The target is a Toprim domain-containing protein from a Thermoplasmata archaeon.

Target sequence: MTRSRDQDRLDFIERLLDELREREADVAIIVEGSRDVTSLEALDVPGPIIKINVGSSLLNFCESVAREYASFIILTDWDRTGKQLAVRLEELLRSTGAEVNVIFRRRLGGSLPYQIHDVESIHGHVERLRNAVGIKERRPPPG

Starting binder sequence: NEPLTPEEQAELRRIFEEMVARFQAAGYNLLQRADRRIFKKQFKEDNGQYEDKAYAFQKLYMQLAVELLKRLKKEAEAAAAQ

Predicted structure:
Amino acid sequence: MTRSRDQDRLDFIERLLDELREREADVAIIVEGSRDVTSLEALDVPGPIIKINVGSSLLNFCESVAREYASFIILTDWDRTGKQLAVRLEELLRSTGAEVNVIFRRRLGGSLPYQIHDVESIHGHVERLRNAVGIKERRPPPG
Amino acid sequence: NEPLTPEEQAELRRIFEEMVARFQAAGYNLLQRADRRIFKKQFKEDNGQYEDKAYAFQKLYMQLAVELLKRLKKEAEAAAAQ
Repeated sequence: MTRSRDQDRLDFIERLLDELREREADVAIIVEGSRDVTSLEALDVPGPIIKINVGSSLLNFCESVAREYASFIILTDWDRTGKQLAVRLEELLRSTGAEVNVIFRRRLGGSLPYQIHDVESIHGHVERLRNAVGIKERRPPPG
Repeated sequence: NEPLTPEEQAELRRIFEEMVARFQAAGYNLLQRADRRIFKKQFKEDNGQYEDKAYAFQKLYMQLAVELLKRLKKEAEAAAAQ
């Protein structure tokens, strides 16, 4: 049976999510807000997932989290502001000596349809793909 | 994708802490990623009966590992301050 486009998309994004699920315990994920945390948690991505603290400077935030974690995956939104924020976070966290992964954000963003620009929306997107694949898989095969 | 029961979670926590003690007694440093990878592999192998609950198992493991790292870091800081 030929694999559907939705099955291929789902398989790819699930493999990326598995990388997050299986990451080392000293690797923290940084997101922009609480809805992003909720989206990742709904996708069974375990903590630590840290939202940016809007009540302090970005430098103070980075210094604070770098005291607790040695390595970071940056998952800010894929709009212009989120990209600029990812660049600033990478710069500031690396200045503390931390390891920073910005490549995962690029890979995950590349798996998303052009209408989806934020981490908050990923859970809904995955659920839509799961439903589309599940509907196809429940039909009996011809013959 | 089935959840772990509270009894299963308590049992896995107990086993995890017993393994921490055994690894430390054997000279492993669980602040080191290489040693934690050996630990994680052994923990998964010893608890293979939870294969059908893989996501719940991964979530519990990560929770336990994060708690362990926080504890070990505090212990190391206290020892260095002496």

All structures and binding effects described here are computed predictions, and none has been measured.

## Mutant 1: Y55E

Y55, on binder helix 3, hydrogen-bonds to target R21 and packs against R21 and D44. In the Y55E variant, the predicted bond with the target is weaker than in the running best, so the starting design stays. Glutamate holds no steady contact. It probably suffers from giving up the tyrosine's contacts while bringing negative charge toward target E14, D18 and D44.

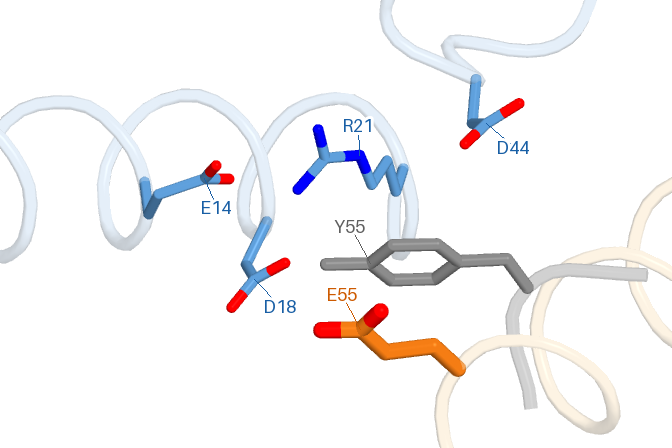
Y55E near target E14, D18, R21 and D44, with the old side chain gray, the new one orange and target residues blue. Dashes in these pictures mark polar contacts in a single prediction; the discussion ignores those that don't recur across predictions.

## Mutant 2: R37K

R37, on binder helix 2, forms a salt bridge with target E24. Incorporating R37K is predicted to boost affinity, and this mutant becomes the running best. Lysine keeps the positive charge but rests against E24 without the salt bridge, so the contacts do not explain the gain.

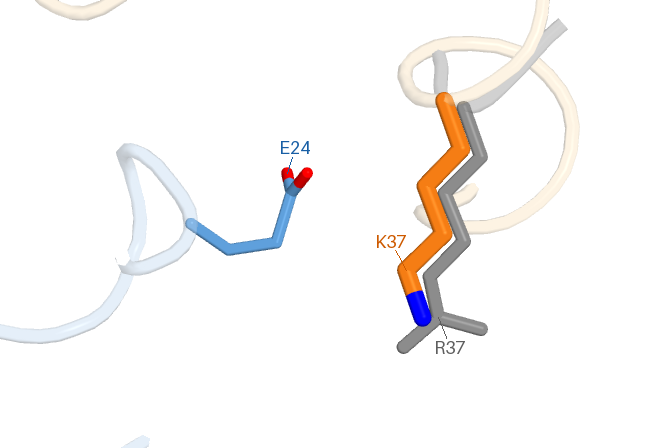
R37K beside target E24.

## Mutant 3: R33Y

Binder R33, on helix 2, lies against target E24 and D26 and forms salt bridges with D26 and E99. Logged R33Y. Predicted affinity for the target: much worse. The mutant has no reliable placement on the target and is dropped. Tyrosine is large and polar but uncharged, which suggests that this acidic cluster needs a positive partner.

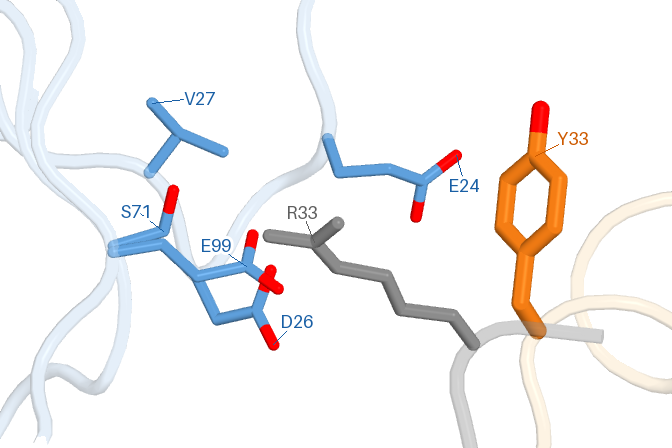
R33Y with target E24, D26, V27, S71 and E99.

## Mutant 4: K73D

Binder K73, on helix 3, donates a hydrogen bond to the backbone of target R67. The predicted call on K73D: it sharply reduces binding. No credible complex emerges, and lysine stays. Aspartate is short, cannot donate that bond and may be repelled by nearby target E68.

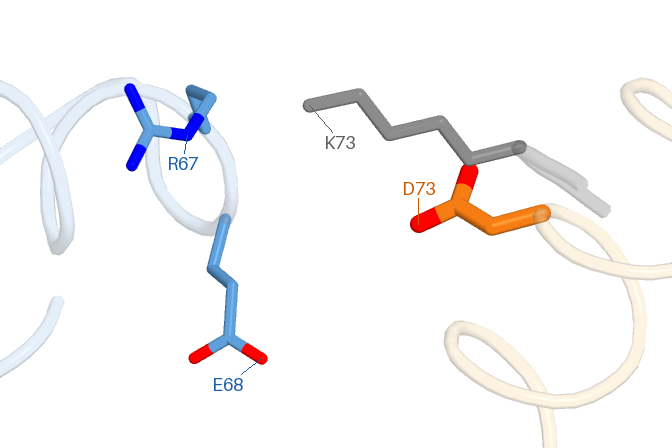
K73D near target R67 and E68.

## Mutant 5: Y55V and M62Y

Both substitutions are on binder helix 3, where Y55 touches target R21 and D44, and M62 lies across target R23, E24, A25 and P46. Modelled with the target, the Y55V/M62Y variant seems a far weaker binder. Its position is uncertain, and neither substitution is kept. Valine may be too short to replace the tyrosine's contacts, and a rigid ring may fit poorly where flexible methionine lay. Either could be responsible.

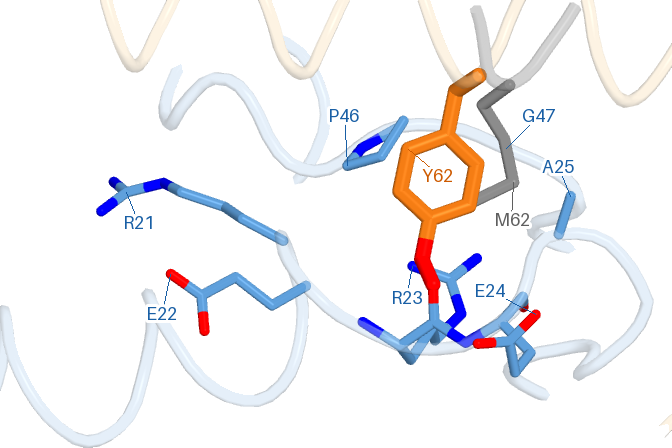
M62Y with target R21, E22, R23, E24, A25, P46 and G47.

## Mutant 6: Q58I and L69I

On binder helix 3, Q58 hydrogen-bonds to the backbone of target R21, and L69 packs against target A25 and D26. The Q58I/L69I variant shows greatly reduced binding in the prediction. It finds no dependable binding position and is set aside. Isoleucine cannot make glutamine's side-chain hydrogen bond, and it branches closer to the backbone than leucine, which may spoil the fit at 69. The two effects cannot be separated.

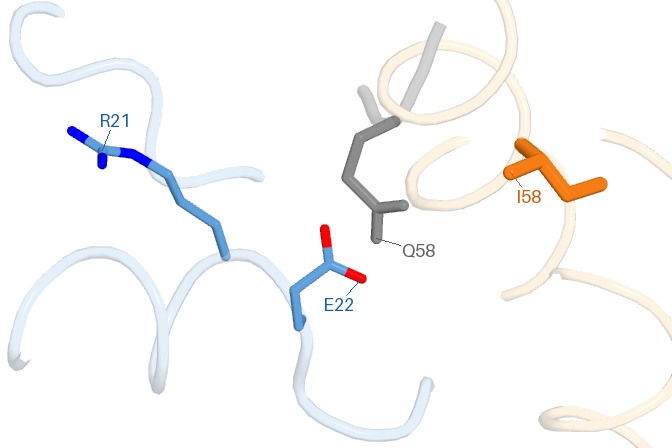
Q58I near target R21 and E22, with the variant laid onto the earlier design's pose.

## Mutant 7: F23A and A65M

Binder F23, on helix 1, has no steady target contact, while A65, on helix 3, only grazes target A25. In the F23A/A65M variant, the computed bond with the target is stronger than in the running best, and both substitutions carry forward.

Binder M65 now packs against target A25, while binder A23 makes no lasting contact. Some packing is lost: binder M62 leaves target E24, V66 leaves P48, and L69 leaves D26. Methionine plausibly fills the space over the small target alanine, but removing the phenylalanine could also matter by changing how the binder's helices settle.

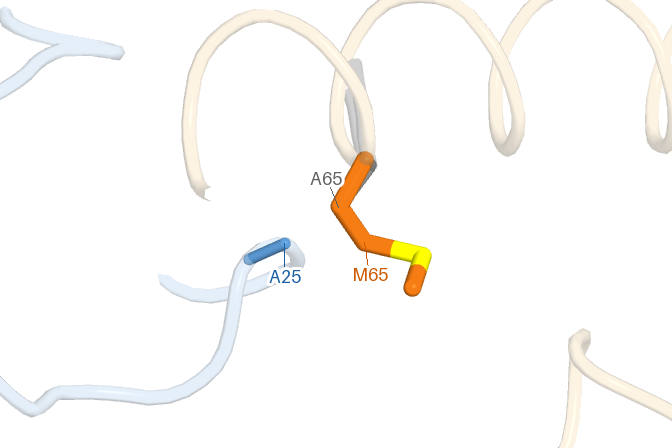
A65M beside target A25.

## Mutant 8: R33L and Y55F

Binder R33 pairs with target D26 and E99 and rests on E24; binder Y55 hydrogen-bonds to target R21 and packs against R21 and D44. Incorporating R33L and Y55F is expected to cut affinity severely. The complex cannot be modelled with confidence, and the pair is discarded. Leucine removes a charge, and phenylalanine removes a hydroxyl. Given R33Y, the lost charge could be enough, though Y55F is not tested alone.

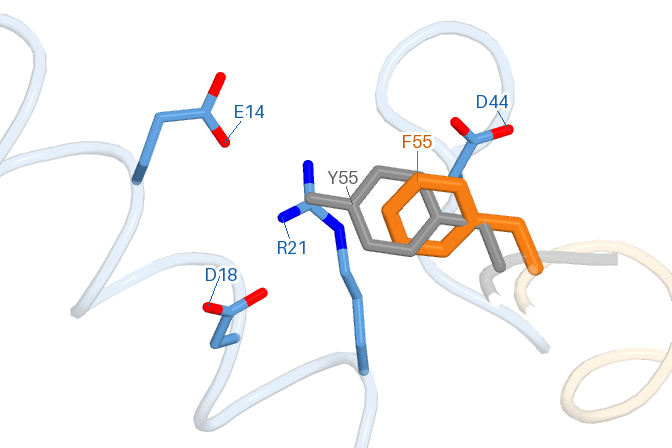
Y55F with target E14, D18, R21 and D44.

## Mutant 9: Y55W and Q58Y

Binder Y55 contacts target R21 and D44. A helical turn away, Q58 hydrogen-bonds to the R21 backbone and packs against target R21 and E22. Logged Y55W with Q58Y. Computed affinity: far lower. No trustworthy arrangement appears, and the running best stands. The larger rings may crowd the surface around R21 or disrupt its hydrogen bonds, with neither substitution singled out.

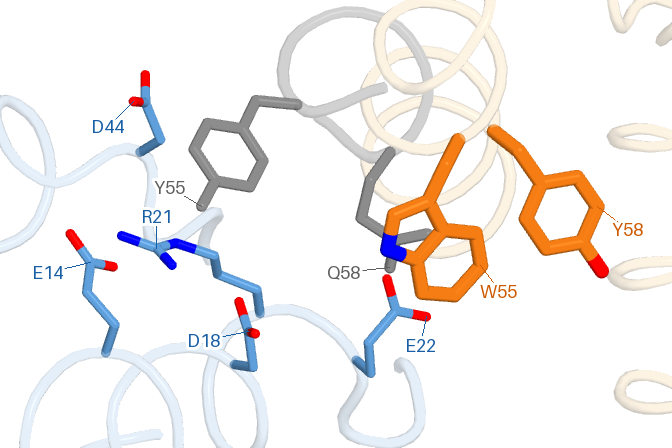
Y55W and Q58Y near target E14, D18, R21, E22 and D44, with the variant laid onto the earlier design's pose.

## Mutant 10: Q9E and Y55R

Binder Q9, on helix 1, makes no steady target contact, and Y55 still sits against target R21 and D44. The predicted call on Q9E with Y55R: binding is about the same. The running best does not change.

Binder E9 also lacks a steady contact. R55 keeps the packing on R21 and D44 and forms a salt bridge with target E14, but comes close to positively charged target R21 and R130. Binder K37 and K59 gain salt bridges with target E24 and D44, respectively, while Q58 stops packing on R21. The new attractions may be offset by repulsion and the lost tyrosine hydrogen bond.

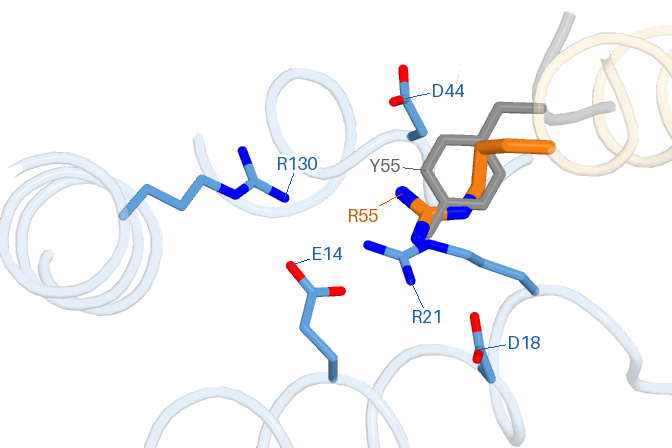
Y55R with target E14, D18, R21, D44 and R130.

## Mutant 11: K44R and Y55R

Binder K44, on helix 2, only brushes target E22, and Y55 retains its contacts with target R21 and D44. In the modelled complex, the K44R/Y55R variant appears to be a stronger binder. It becomes the running best.

Binder R44 forms a salt bridge with target E22. R55 pairs with target E14 and D44 and packs against R21 and D44, still near the like charges of R21 and R130. Binder K59 also pairs with D44, and R33 and L69 regain packing on target D26, while Q58 loses its packing on R21. Arginine's reach and broad charged tip probably suit these carboxylates. Comparison with mutant 10 points toward K44R, but that mutant also carries Q9E, so the credit remains uncertain.

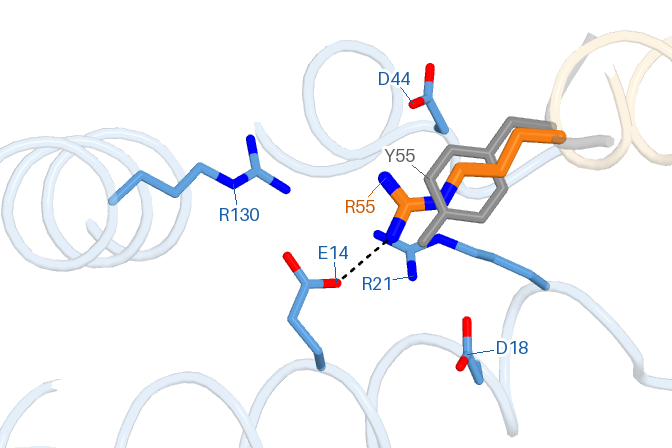
Y55R among target E14, D18, R21, D44 and R130.

## Mutant 12: R55V and L69F

Binder R55 bridges to target E14 and D44 and packs on R21 and D44, while L69 covers target A25 and D26. The R55V/L69F variant shows much poorer predicted binding and is not kept. V55 retains only packing on D44, and F69 only on D26, although binder V66 returns to target P48. The lost salt bridges and the lost fit over A25 are both plausible causes.

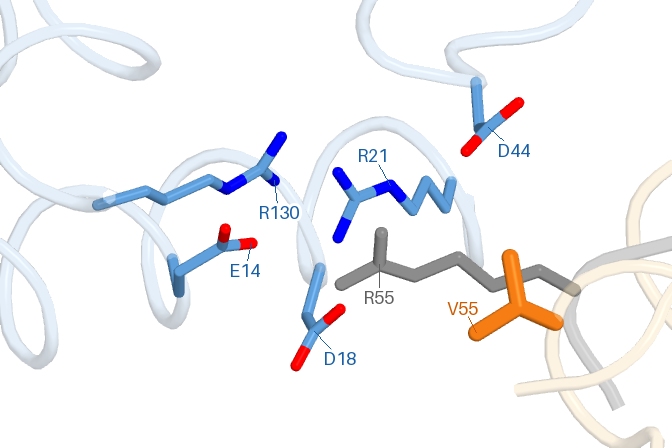
R55V with target E14, D18, R21, D44 and R130.

## Mutant 13: R22E and Y61Q

Neither binder R22, on helix 1, nor Y61, on helix 3, steadily touches the target. In the R22E/Y61Q variant, the predicted bond is far weaker than in the running best, which stays.

The new residues make no steady contact either, yet the interface shifts. Binder K40 and R44 lose their salt bridges with target E22, and R33 stops packing on D26. K40 pairs with target E24 instead, R55 gains target D18, and Q58 packs on R21. The cause is presumably indirect, perhaps altered helix packing or a less positive binder facing an acidic surface.

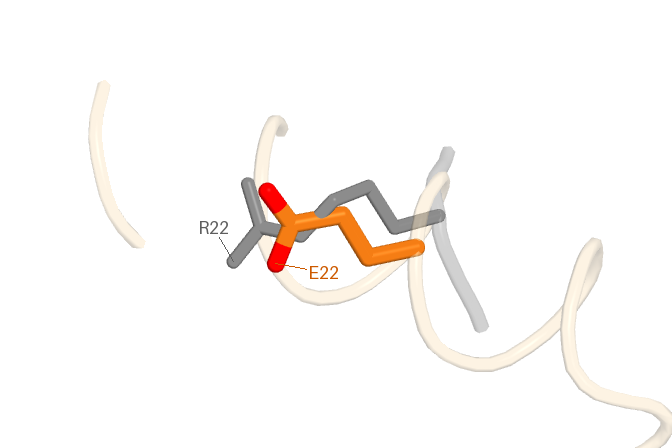
Binder substitution R22E, with no target residue close enough to be drawn.

## Mutant 14: M65E and K73R

Binder M65 packs on target A25, and K73 hydrogen-bonds to the backbone of target R67 and E68. Incorporating M65E and K73R is predicted to lower affinity steeply, so both are dropped. E65 still rests on A25, but puts a negative charge against a nonpolar side chain. R73 only grazes target D26 and E68, and the backbone hydrogen bonds are gone. Either may hurt, and at 73 charge alone seems insufficient to preserve the contacts.

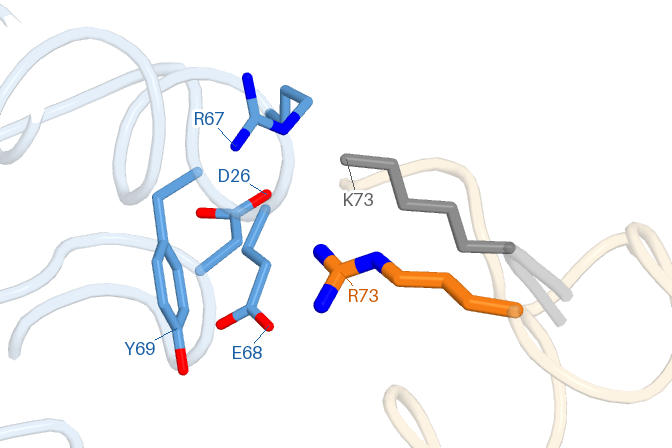
K73R near target D26, R67, E68 and Y69.

## Mutant 15: Q58D and K70R

Binder Q58 hydrogen-bonds to the target R21 backbone and packs on E22; K70, also on helix 3, lightly touches target E68 and Y69. Logged Q58D with K70R. Modelled affinity: greatly worsened, leaving the running best in place.

R70 gains a salt bridge with target E68, but D58 has no steady contact. Binder K40 and R44 lose their bridges to target E22, and R33 its packing on D26. A short acid beside E22 is the likelier culprit, though it is not isolated.

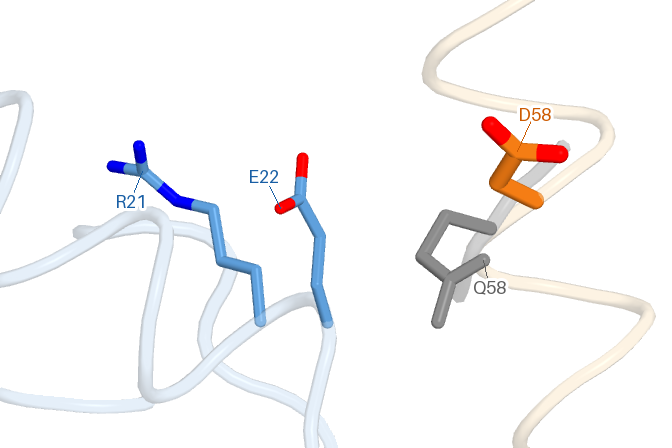
Q58D near target R21 and E22.

## Mutant 16: E45A

Binder E45, on helix 2, has no steady target contact. The predicted call on E45A: it does essentially nothing to binding, and it is not carried forward. Alanine makes no lasting contact either, consistent with a position outside the interface.

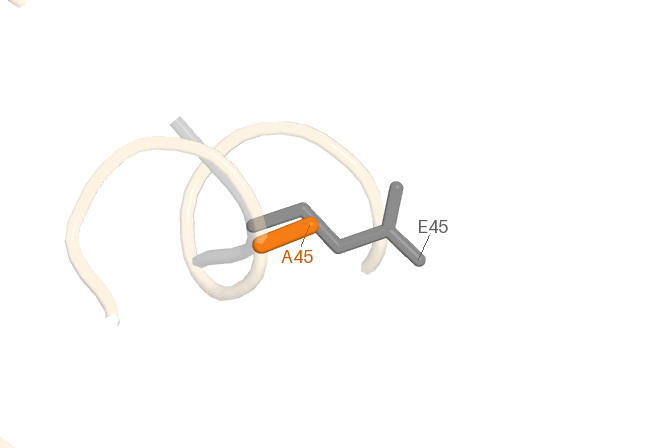
Binder substitution E45A, with no target residue near enough to be drawn.

## Mutant 17: R36F and K37R

On binder helix 2, R36 forms salt bridges with target E24 and D26, while K37 only skims E24. Modelled with the target, the R36F/K37R variant looks like a much weaker binder. It has no convincing placement and is set aside. Phenylalanine cannot pair with the acids and is the main suspect, but K37R undoes an earlier predicted gain and may add to the loss.

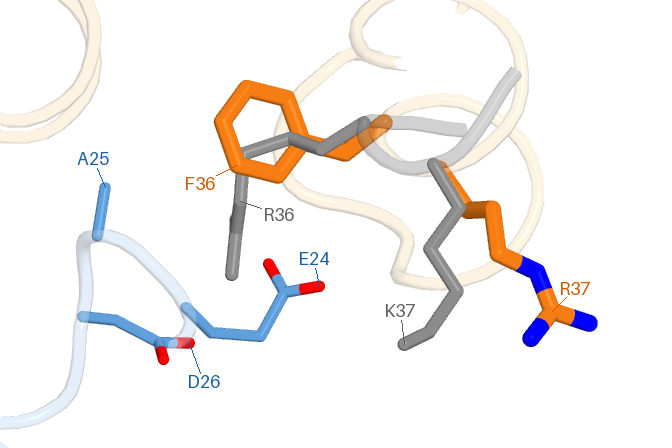
R36F and K37R near target E24, A25 and D26, with the variant laid onto the earlier design's pose.

## Mutant 18: M19Q and M65A

Binder M19, on helix 1, has no steady target contact, and M65 packs on target A25. The M19Q/M65A variant shows reduced binding in the prediction and is not kept. Q19 makes no lasting contact and A65 hardly reaches A25, although binder M62 regains target E24. This agrees with mutant 7 in suggesting that methionine helps at 65, but both comparisons include a helix 1 substitution.

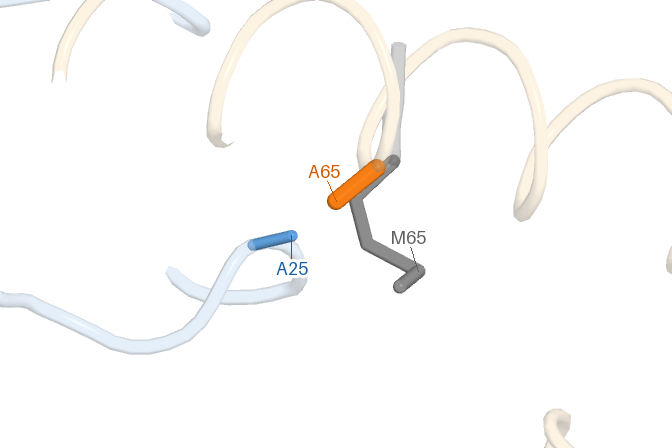
M65A beside target A25.

## The final design

The best design is mutant 11, which carries F23A, R37K, K44R, Y55R and A65M. It is predicted to bind far better than the starting design, and its interface is modelled with confidence.

Final binder sequence: NEPLTPEEQAELRRIFEEMVARAQAAGYNLLQRADRKIFKKQFREDNGQYEDKARAFQKLYMQLMVELLKRLKKEAEAAAAQ

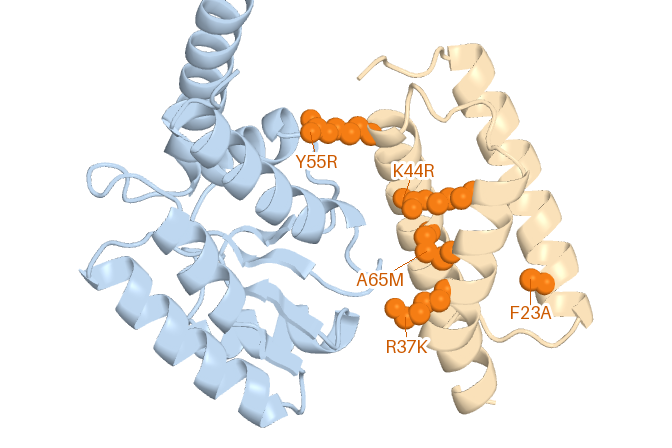
The whole final complex, with the target pale blue, the binder pale orange and side chains that differ from the start shown as orange spheres.

## What this target wants

The predictions favor long, positively charged side chains facing the target's acids. On binder helix 2, R33 pairs with target D26 and E99, R36 with E24 and D26, and K40 and R44 with E22. Lysine is preferred to arginine at 37, for reasons the contacts leave unclear. On helix 3, R55 reaches target E14 and D44, and K59 also pairs with D44. Tyrosine appears workable at 55 as well.

The rest of helix 3 supplies fit and hydrogen bonds. The favored set is nonaromatic, hydrophobic M62, M65 and L69 around target A25, with Q58 donating to the backbone of target R21, and K73 to that of R67 and E68.

The clearest things to avoid, from single substitutions, are an acid at binder 55 or 73 and an uncharged tyrosine at 33. Paired substitutions warn less directly against acids at 58 or 65, rings at 36, 58, 62 or 69, and valine at 55. Positions without target contacts also need care: E45A is predicted to be neutral, but R22E with Y61Q is predicted to weaken binding greatly.